# Reading the interface of a minibinder against a sirtuin-type protein

A tryptophan stands on the first helix of our target, a deacetylase sirtuin-type domain-containing protein from Lactobacillaceae. Our 67-residue minibinder gathers side chains around it, pairs a strand with a target strand, and lays a helix across a largely hydrophobic surface. Every structure and binding effect here is predicted by computer, and none has been measured.

The target: MTNKAAKIAKQWLDDADAILVTASNVLSISEGLNLFANDKKLKEVLGDLVDKYHLPNFLTAFVFKYPNQLDYWRMVARVVEYYGNNYEISNYMQDIKKIIGNKSYFVWTSNIDHHFALAGLTNLFEIEGNWFEGVCSNHPAEHGVHYLASKLHEIYEKDQAGTLTEADIPKCDECGAPLALNMAGEDFQINQKQVQAFQDFIQKYEDKKWLYNFSC

The starting binder: MKKHTEEEIDEIVKINLELAKNNGMDGILIYPFSDSTIVVVIIPKGLTHEELKKHFKKIKEQIKKWK

Each candidate mutates the incumbent, the best binder so far.

1. Does leucine in place of Ile15 do anything to binding at all? Not really, it's predicted to be neutral. Either hydrophobic side chain rests against the target's Ala5, and the starting design remains the incumbent.

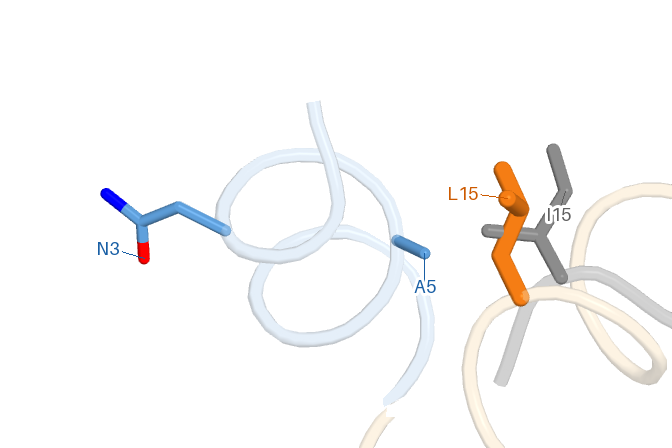
Leucine (orange) in place of Ile15 (gray), with target Asn3 and Ala5 in blue. Each close-up shows one of several predicted models, with close polar atoms joined by dashes; only those that persist from model to model count as bonds in the text.

2. How would you describe the impact of aspartate in place of Pro32 and phenylalanine in place of Ser36? Negative, the prediction says. Pro32 touched target Trp12, and Ser36 paired its backbone with target Asp17 and Ala18. The candidate cannot be placed reliably, so the cause stays open.

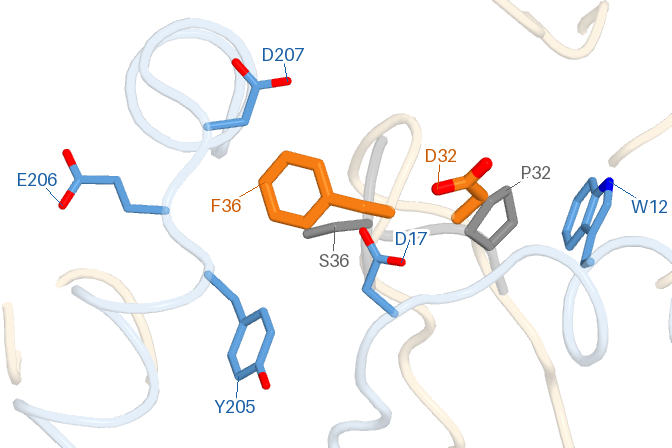
Aspartate and phenylalanine in place of Pro32 and Ser36, with target Trp12, Asp17 and Tyr205.

3. Is binding preserved with leucine in place of both Asn16 and Phe33? No, it's predicted to fall. Phe33 lay against target Trp210, while Asn16 hydrogen-bonded to the backbone of target Ala5 and Ala6, which a leucine side chain cannot do. That loss may matter, but the new arrangement is uncertain.

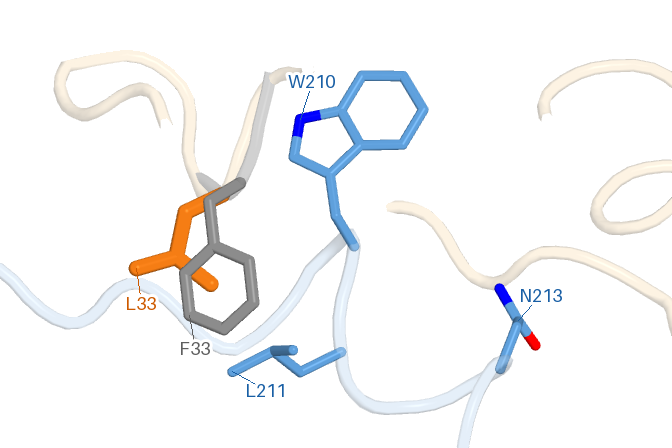
Leucine in place of Phe33, with target Trp210 and Leu211.

4. Do phenylalanine in place of Ile38 and leucine in place of Ile42 represent an improvement? No, a predicted regression. Ile38 sat among target Trp12, Leu13, Ala16 and Ile19, and Ile42 met target Leu27 and Ile96. Perhaps the ring is too bulky, though no dependable structure shows it.

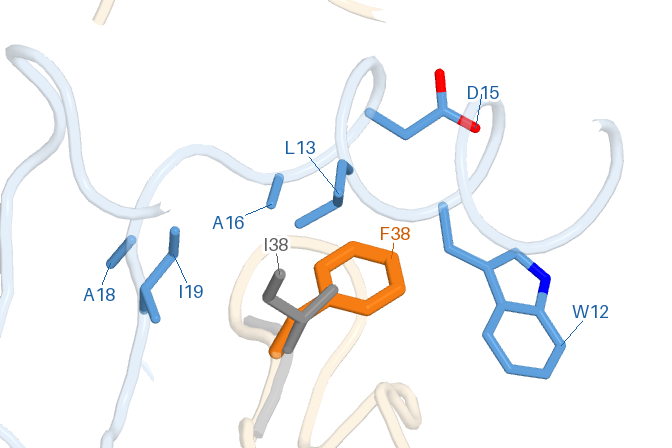
Phenylalanine in place of Ile38, with target Trp12, Leu13 and Ala16.

5. Do leucine in place of Phe33 and isoleucine in place of Thr37 change binding at all? Not really, by the computation. Leu33 keeps target Trp210, while position 37 trades target Ala18 and Trp210 for Tyr205. The binder's second helix loses some contacts, and neither mutation is kept.

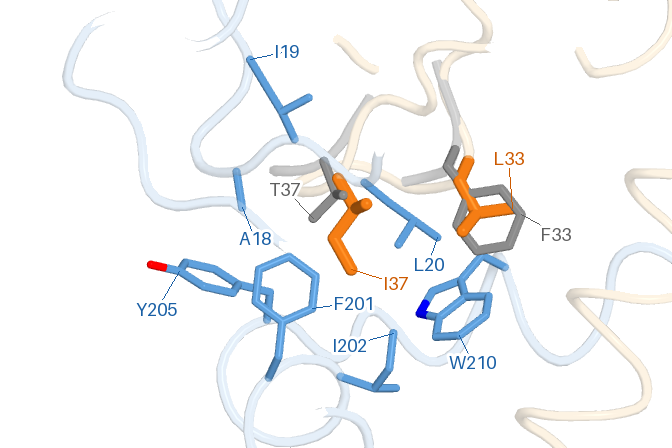
Leucine and isoleucine in place of Phe33 and Thr37, with target Tyr205 and Trp210.

6. What is the impact of tyrosine in place of Ile28 and leucine in place of Ile42? Negligible, as modelled. Tyr28 adds hydrogen bonds to target Asp95 and the Tyr92 backbone, and Leu42 swaps target Ile96 for Val26 and Tyr92. Extra hydrogen bonds need not pay, since polar groups must first give up water. The incumbent stays.

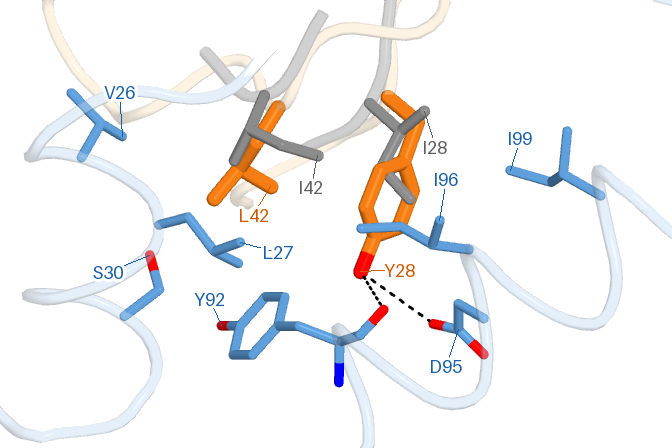
Tyrosine and leucine in place of Ile28 and Ile42, with target Leu27, Tyr92 and Asp95.

7. Is binding preserved with arginine in place of Ile30 and asparagine in place of Pro32? No, it's expected to weaken. The old residues covered target Leu13 and Trp12, respectively. Polar replacements plausibly suit that greasy patch less well, although no trustworthy complex emerges.

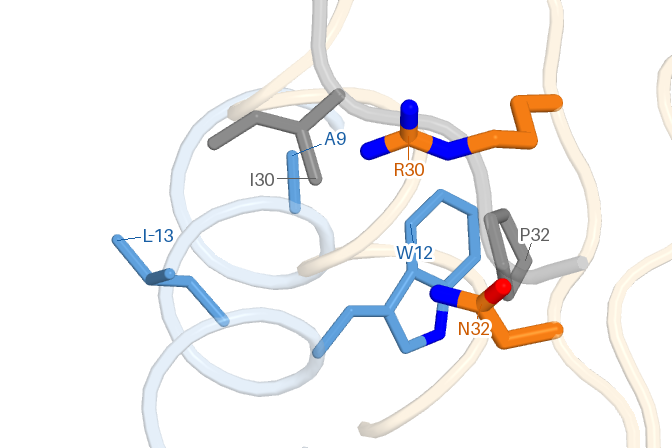
Arginine and asparagine in place of Ile30 and Pro32, overlaid on the earlier pose, with target Trp12 and Leu13.

8. Are isoleucine in place of Thr37 and arginine in place of Ile59 an improvement? Yes, a predicted improvement. On the binder's second strand, Ile37 reaches target Leu20 and Tyr205. On its second helix, Arg59 keeps the contact with target Thr22, adds a hydrogen bond to it, and leans on target Trp108. Both enter the new incumbent.

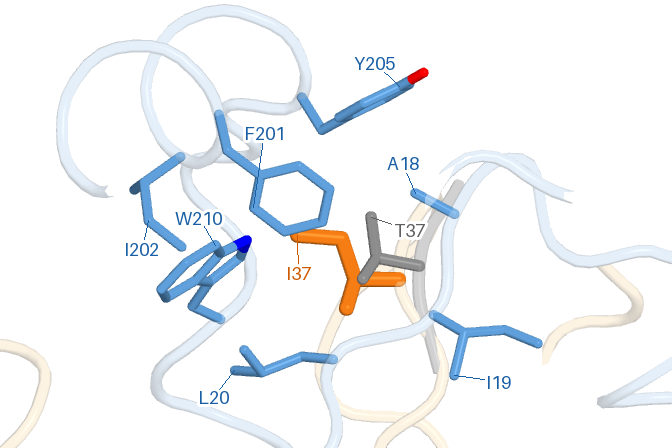
Isoleucine in place of Thr37, with target Leu20 and Tyr205.

9. Does aspartate in place of Leu19 do anything to binding? Not really, the computed effect is neutral. Leu19 touched only Thr2, near the start of the target's chain, and aspartate finds no lasting partner. That contact seems dispensable, but leucine stays.

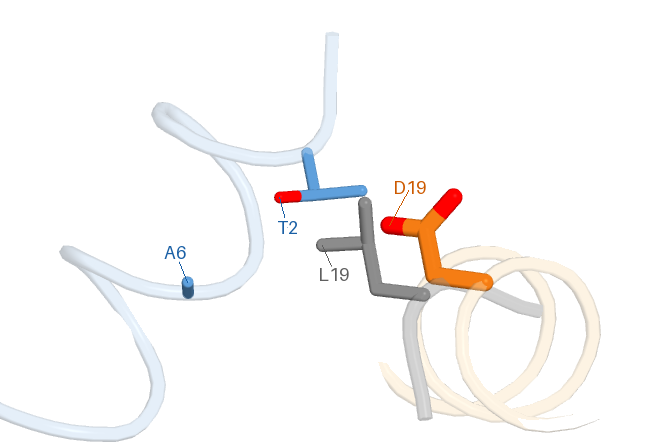
Aspartate in place of Leu19, with target Thr2 and Ala6.

10. How would you describe the impact of histidine in place of Lys2 and glutamine in place of Trp66? Strongly negative, by the prediction. Lys2 had no stable partner, whereas Trp66 nestled among target Phe125, Ile190, Val195 and Phe198. Losing that large ring is the likelier cause, though the mutations come together and the candidate has no reliable placement.

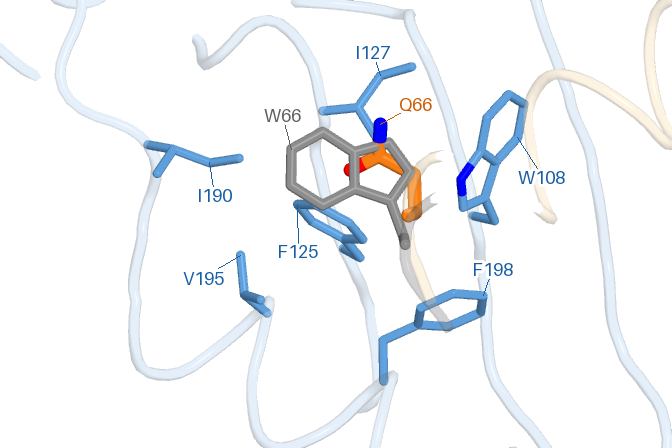
Glutamine in place of Trp66, with target Phe125, Ile190 and Phe198.

11. Is binding preserved with aspartate in place of Val39 and isoleucine in place of Lys67? Preserved and, as modelled, greatly improved. Asp39 still touches target Leu20 and now hydrogen-bonds to target Thr22. Ile67 gives up a salt bridge with target Glu206 but stays on Ile202. The whole binder shifts, bringing its Ile15 onto target Ile8 and Trp12, so the gain may lie partly in this new seating. This candidate becomes the incumbent.

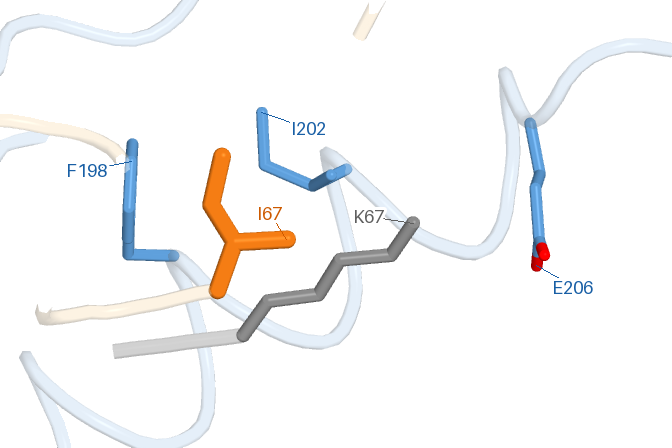
Isoleucine in place of Lys67, with target Ile202 and Glu206.

12. Do glutamate in place of Ile15 and arginine in place of Phe33 improve binding? No, a large predicted regression. Glu15 loses target Ile8 and Trp12. Where Phe33 lay on target Leu20 and Ile202, Arg33 only grazes Leu20 and Trp210, and the binder moves again. Charges probably fit these hydrophobic spots poorly.

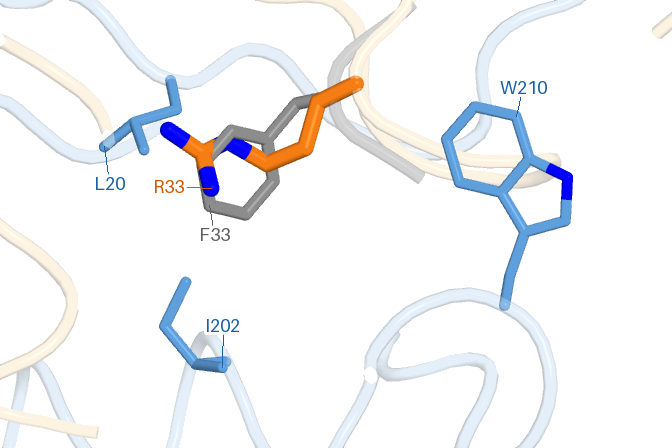
Arginine in place of Phe33, with target Leu20, Ile202 and Trp210.

13. Does aspartate in place of Val41 do anything at all? Yes, it strengthens predicted binding. Valine merely brushed target Thr22, while aspartate hydrogen-bonds to it. That bond plausibly explains the gain, even though the binder's Arg59 loses its own bonds to Thr22. Asp41 joins the incumbent.

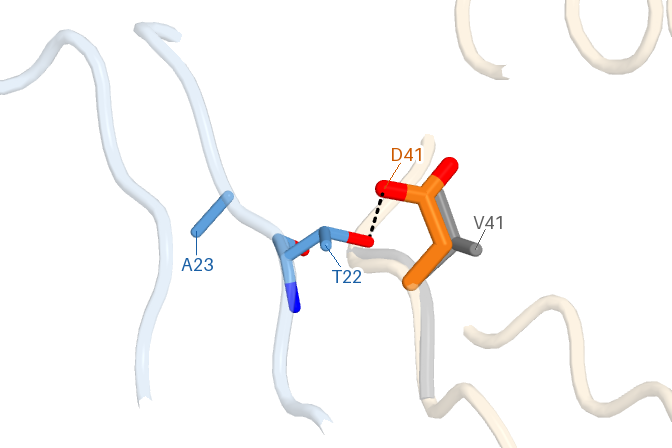
Aspartate in place of Val41, with target Thr22 and Ala23.

14. What impact would you expect from histidine in place of Asn22? Negligible, the calculation suggests. The asparagine hardly reached target Asn3 and histidine holds on to nothing, so little seems at stake. Asn22 stays.

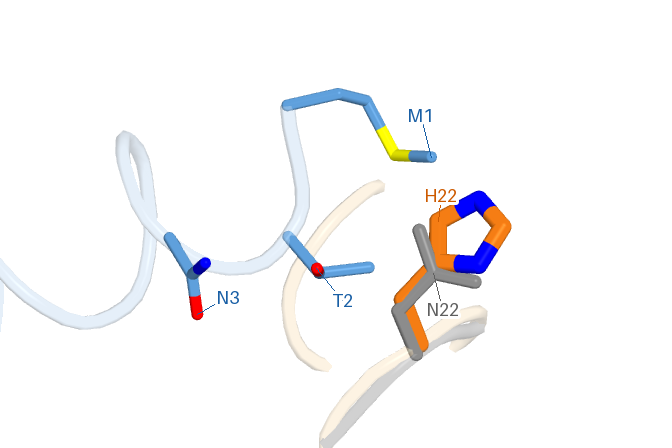
Histidine in place of Asn22, with target Met1, Thr2 and Asn3.

15. Is binding preserved with asparagine in place of Asp35? Yes, essentially preserved in the prediction. This loop position, previously without a steady partner, now hydrogen-bonds to target Asp207. The contacts don't explain why that earns nothing, and the incumbent stands.

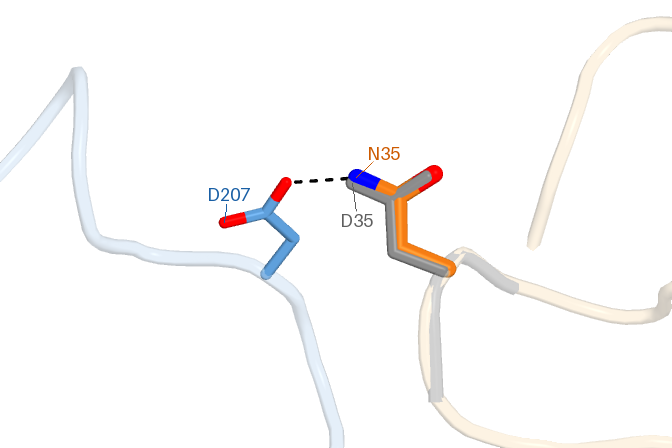
Asparagine in place of Asp35, with target Asp207.

16. Is threonine in place of Ile37 an improvement? No, predicted binding is neither better nor worse. Threonine keeps target Leu20 and Phe201 while losing Ile202 and Tyr205. This hints that Arg59 mattered more in candidate 8, although the binder has since shifted. Ile37 is retained.

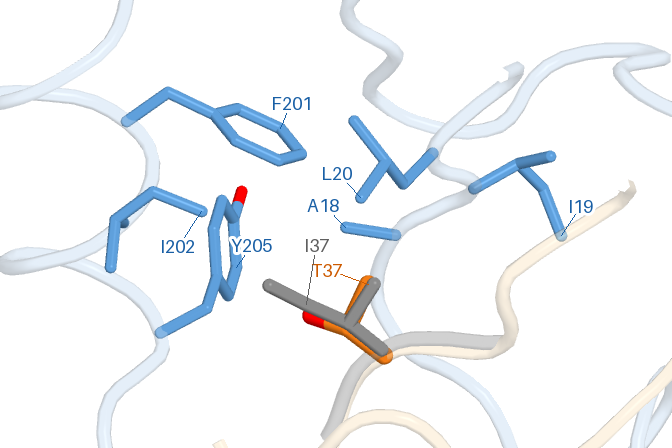
Threonine in place of Ile37, with target Leu20, Phe201 and Tyr205.

17. Does valine in place of Ile38 affect binding at all? Not really, it's computed to be neutral. Valine still meets target Trp12, Leu13 and Ala16, and the backbone still pairs with target Ala18 and Leu20. A smaller branched side chain apparently suffices, and the incumbent is unchanged.

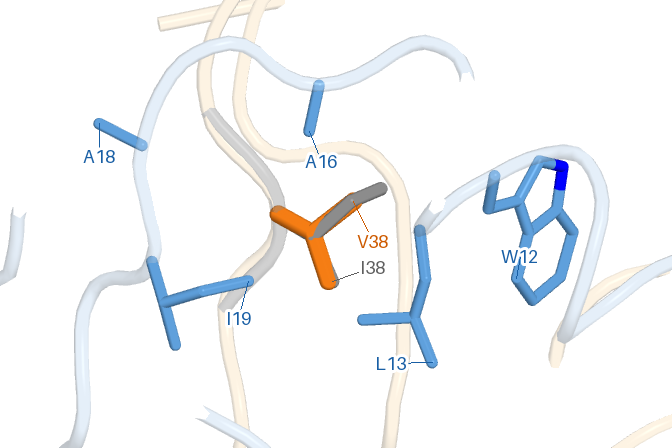
Valine in place of Ile38, with target Trp12, Leu13 and Ala16.

18. How would you describe the impact of aspartate in place of Leu19 and methionine in place of Ile37? Strongly negative, as modelled. Met37 keeps isoleucine's partners and adds target Ala18. Leu19, however, had come to cover target Ala5, Ala6 and Ala9, and aspartate holds only Ala5. The binder shifts, and its Ile15 leaves target Ile8 and Trp12. A charge tolerated in candidate 9 may be costly in the newer seating, though methionine could share the blame.

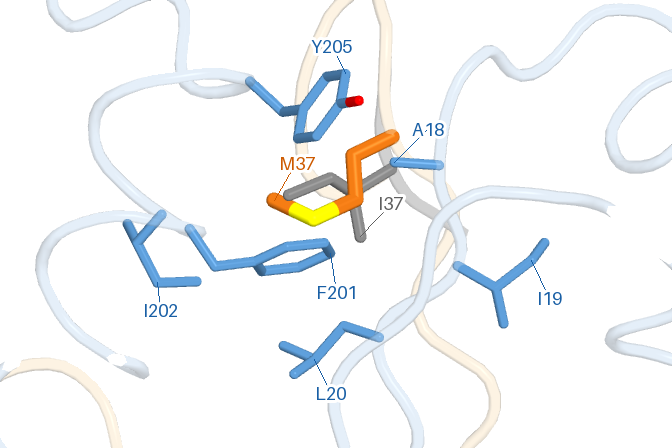
Methionine in place of Ile37, with target Ala18, Leu20 and Tyr205.

The best design overall is candidate 13, predicted to bind far better than the start. It carries Ile37, Asp39, Asp41, Arg59 and Ile67.

Its sequence: MKKHTEEEIDEIVKINLELAKNNGMDGILIYPFSDSIIDVDIIPKGLTHEELKKHFKKRKEQIKKWI

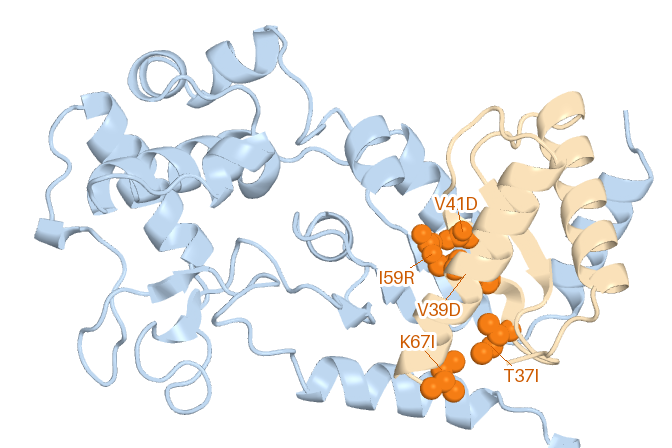
The final complex, target in pale blue and binder in pale orange, with side chains that differ from the start as orange spheres.

So what does this target want? The predictions favor a binder strand, around positions 36 to 42, whose backbone pairs with the target from Asp17 to Thr22. They favor a branched hydrophobic residue at 38, and aspartates at 39 and 41 that hydrogen-bond to target Thr22. Position 37 accepts isoleucine or threonine.

Around that strand they favor hydrophobic cover: binder Ile15, Leu19, Ile30 and Pro32 on the target's first helix, binder Phe33 and Ile67 on target Ile202, and binder Trp66 among target Trp108, Phe125 and Phe198. The binder's Arg59 lies against that same Trp108.

What they appear to disfavor, judging from paired mutations, is a bulky ring at 38 and charged or polar residues at 15, 19, 30, 32, 33 or 66 when those positions face hydrophobic surface. Extra hydrogen bonds from 28 or 35 bring no evident gain.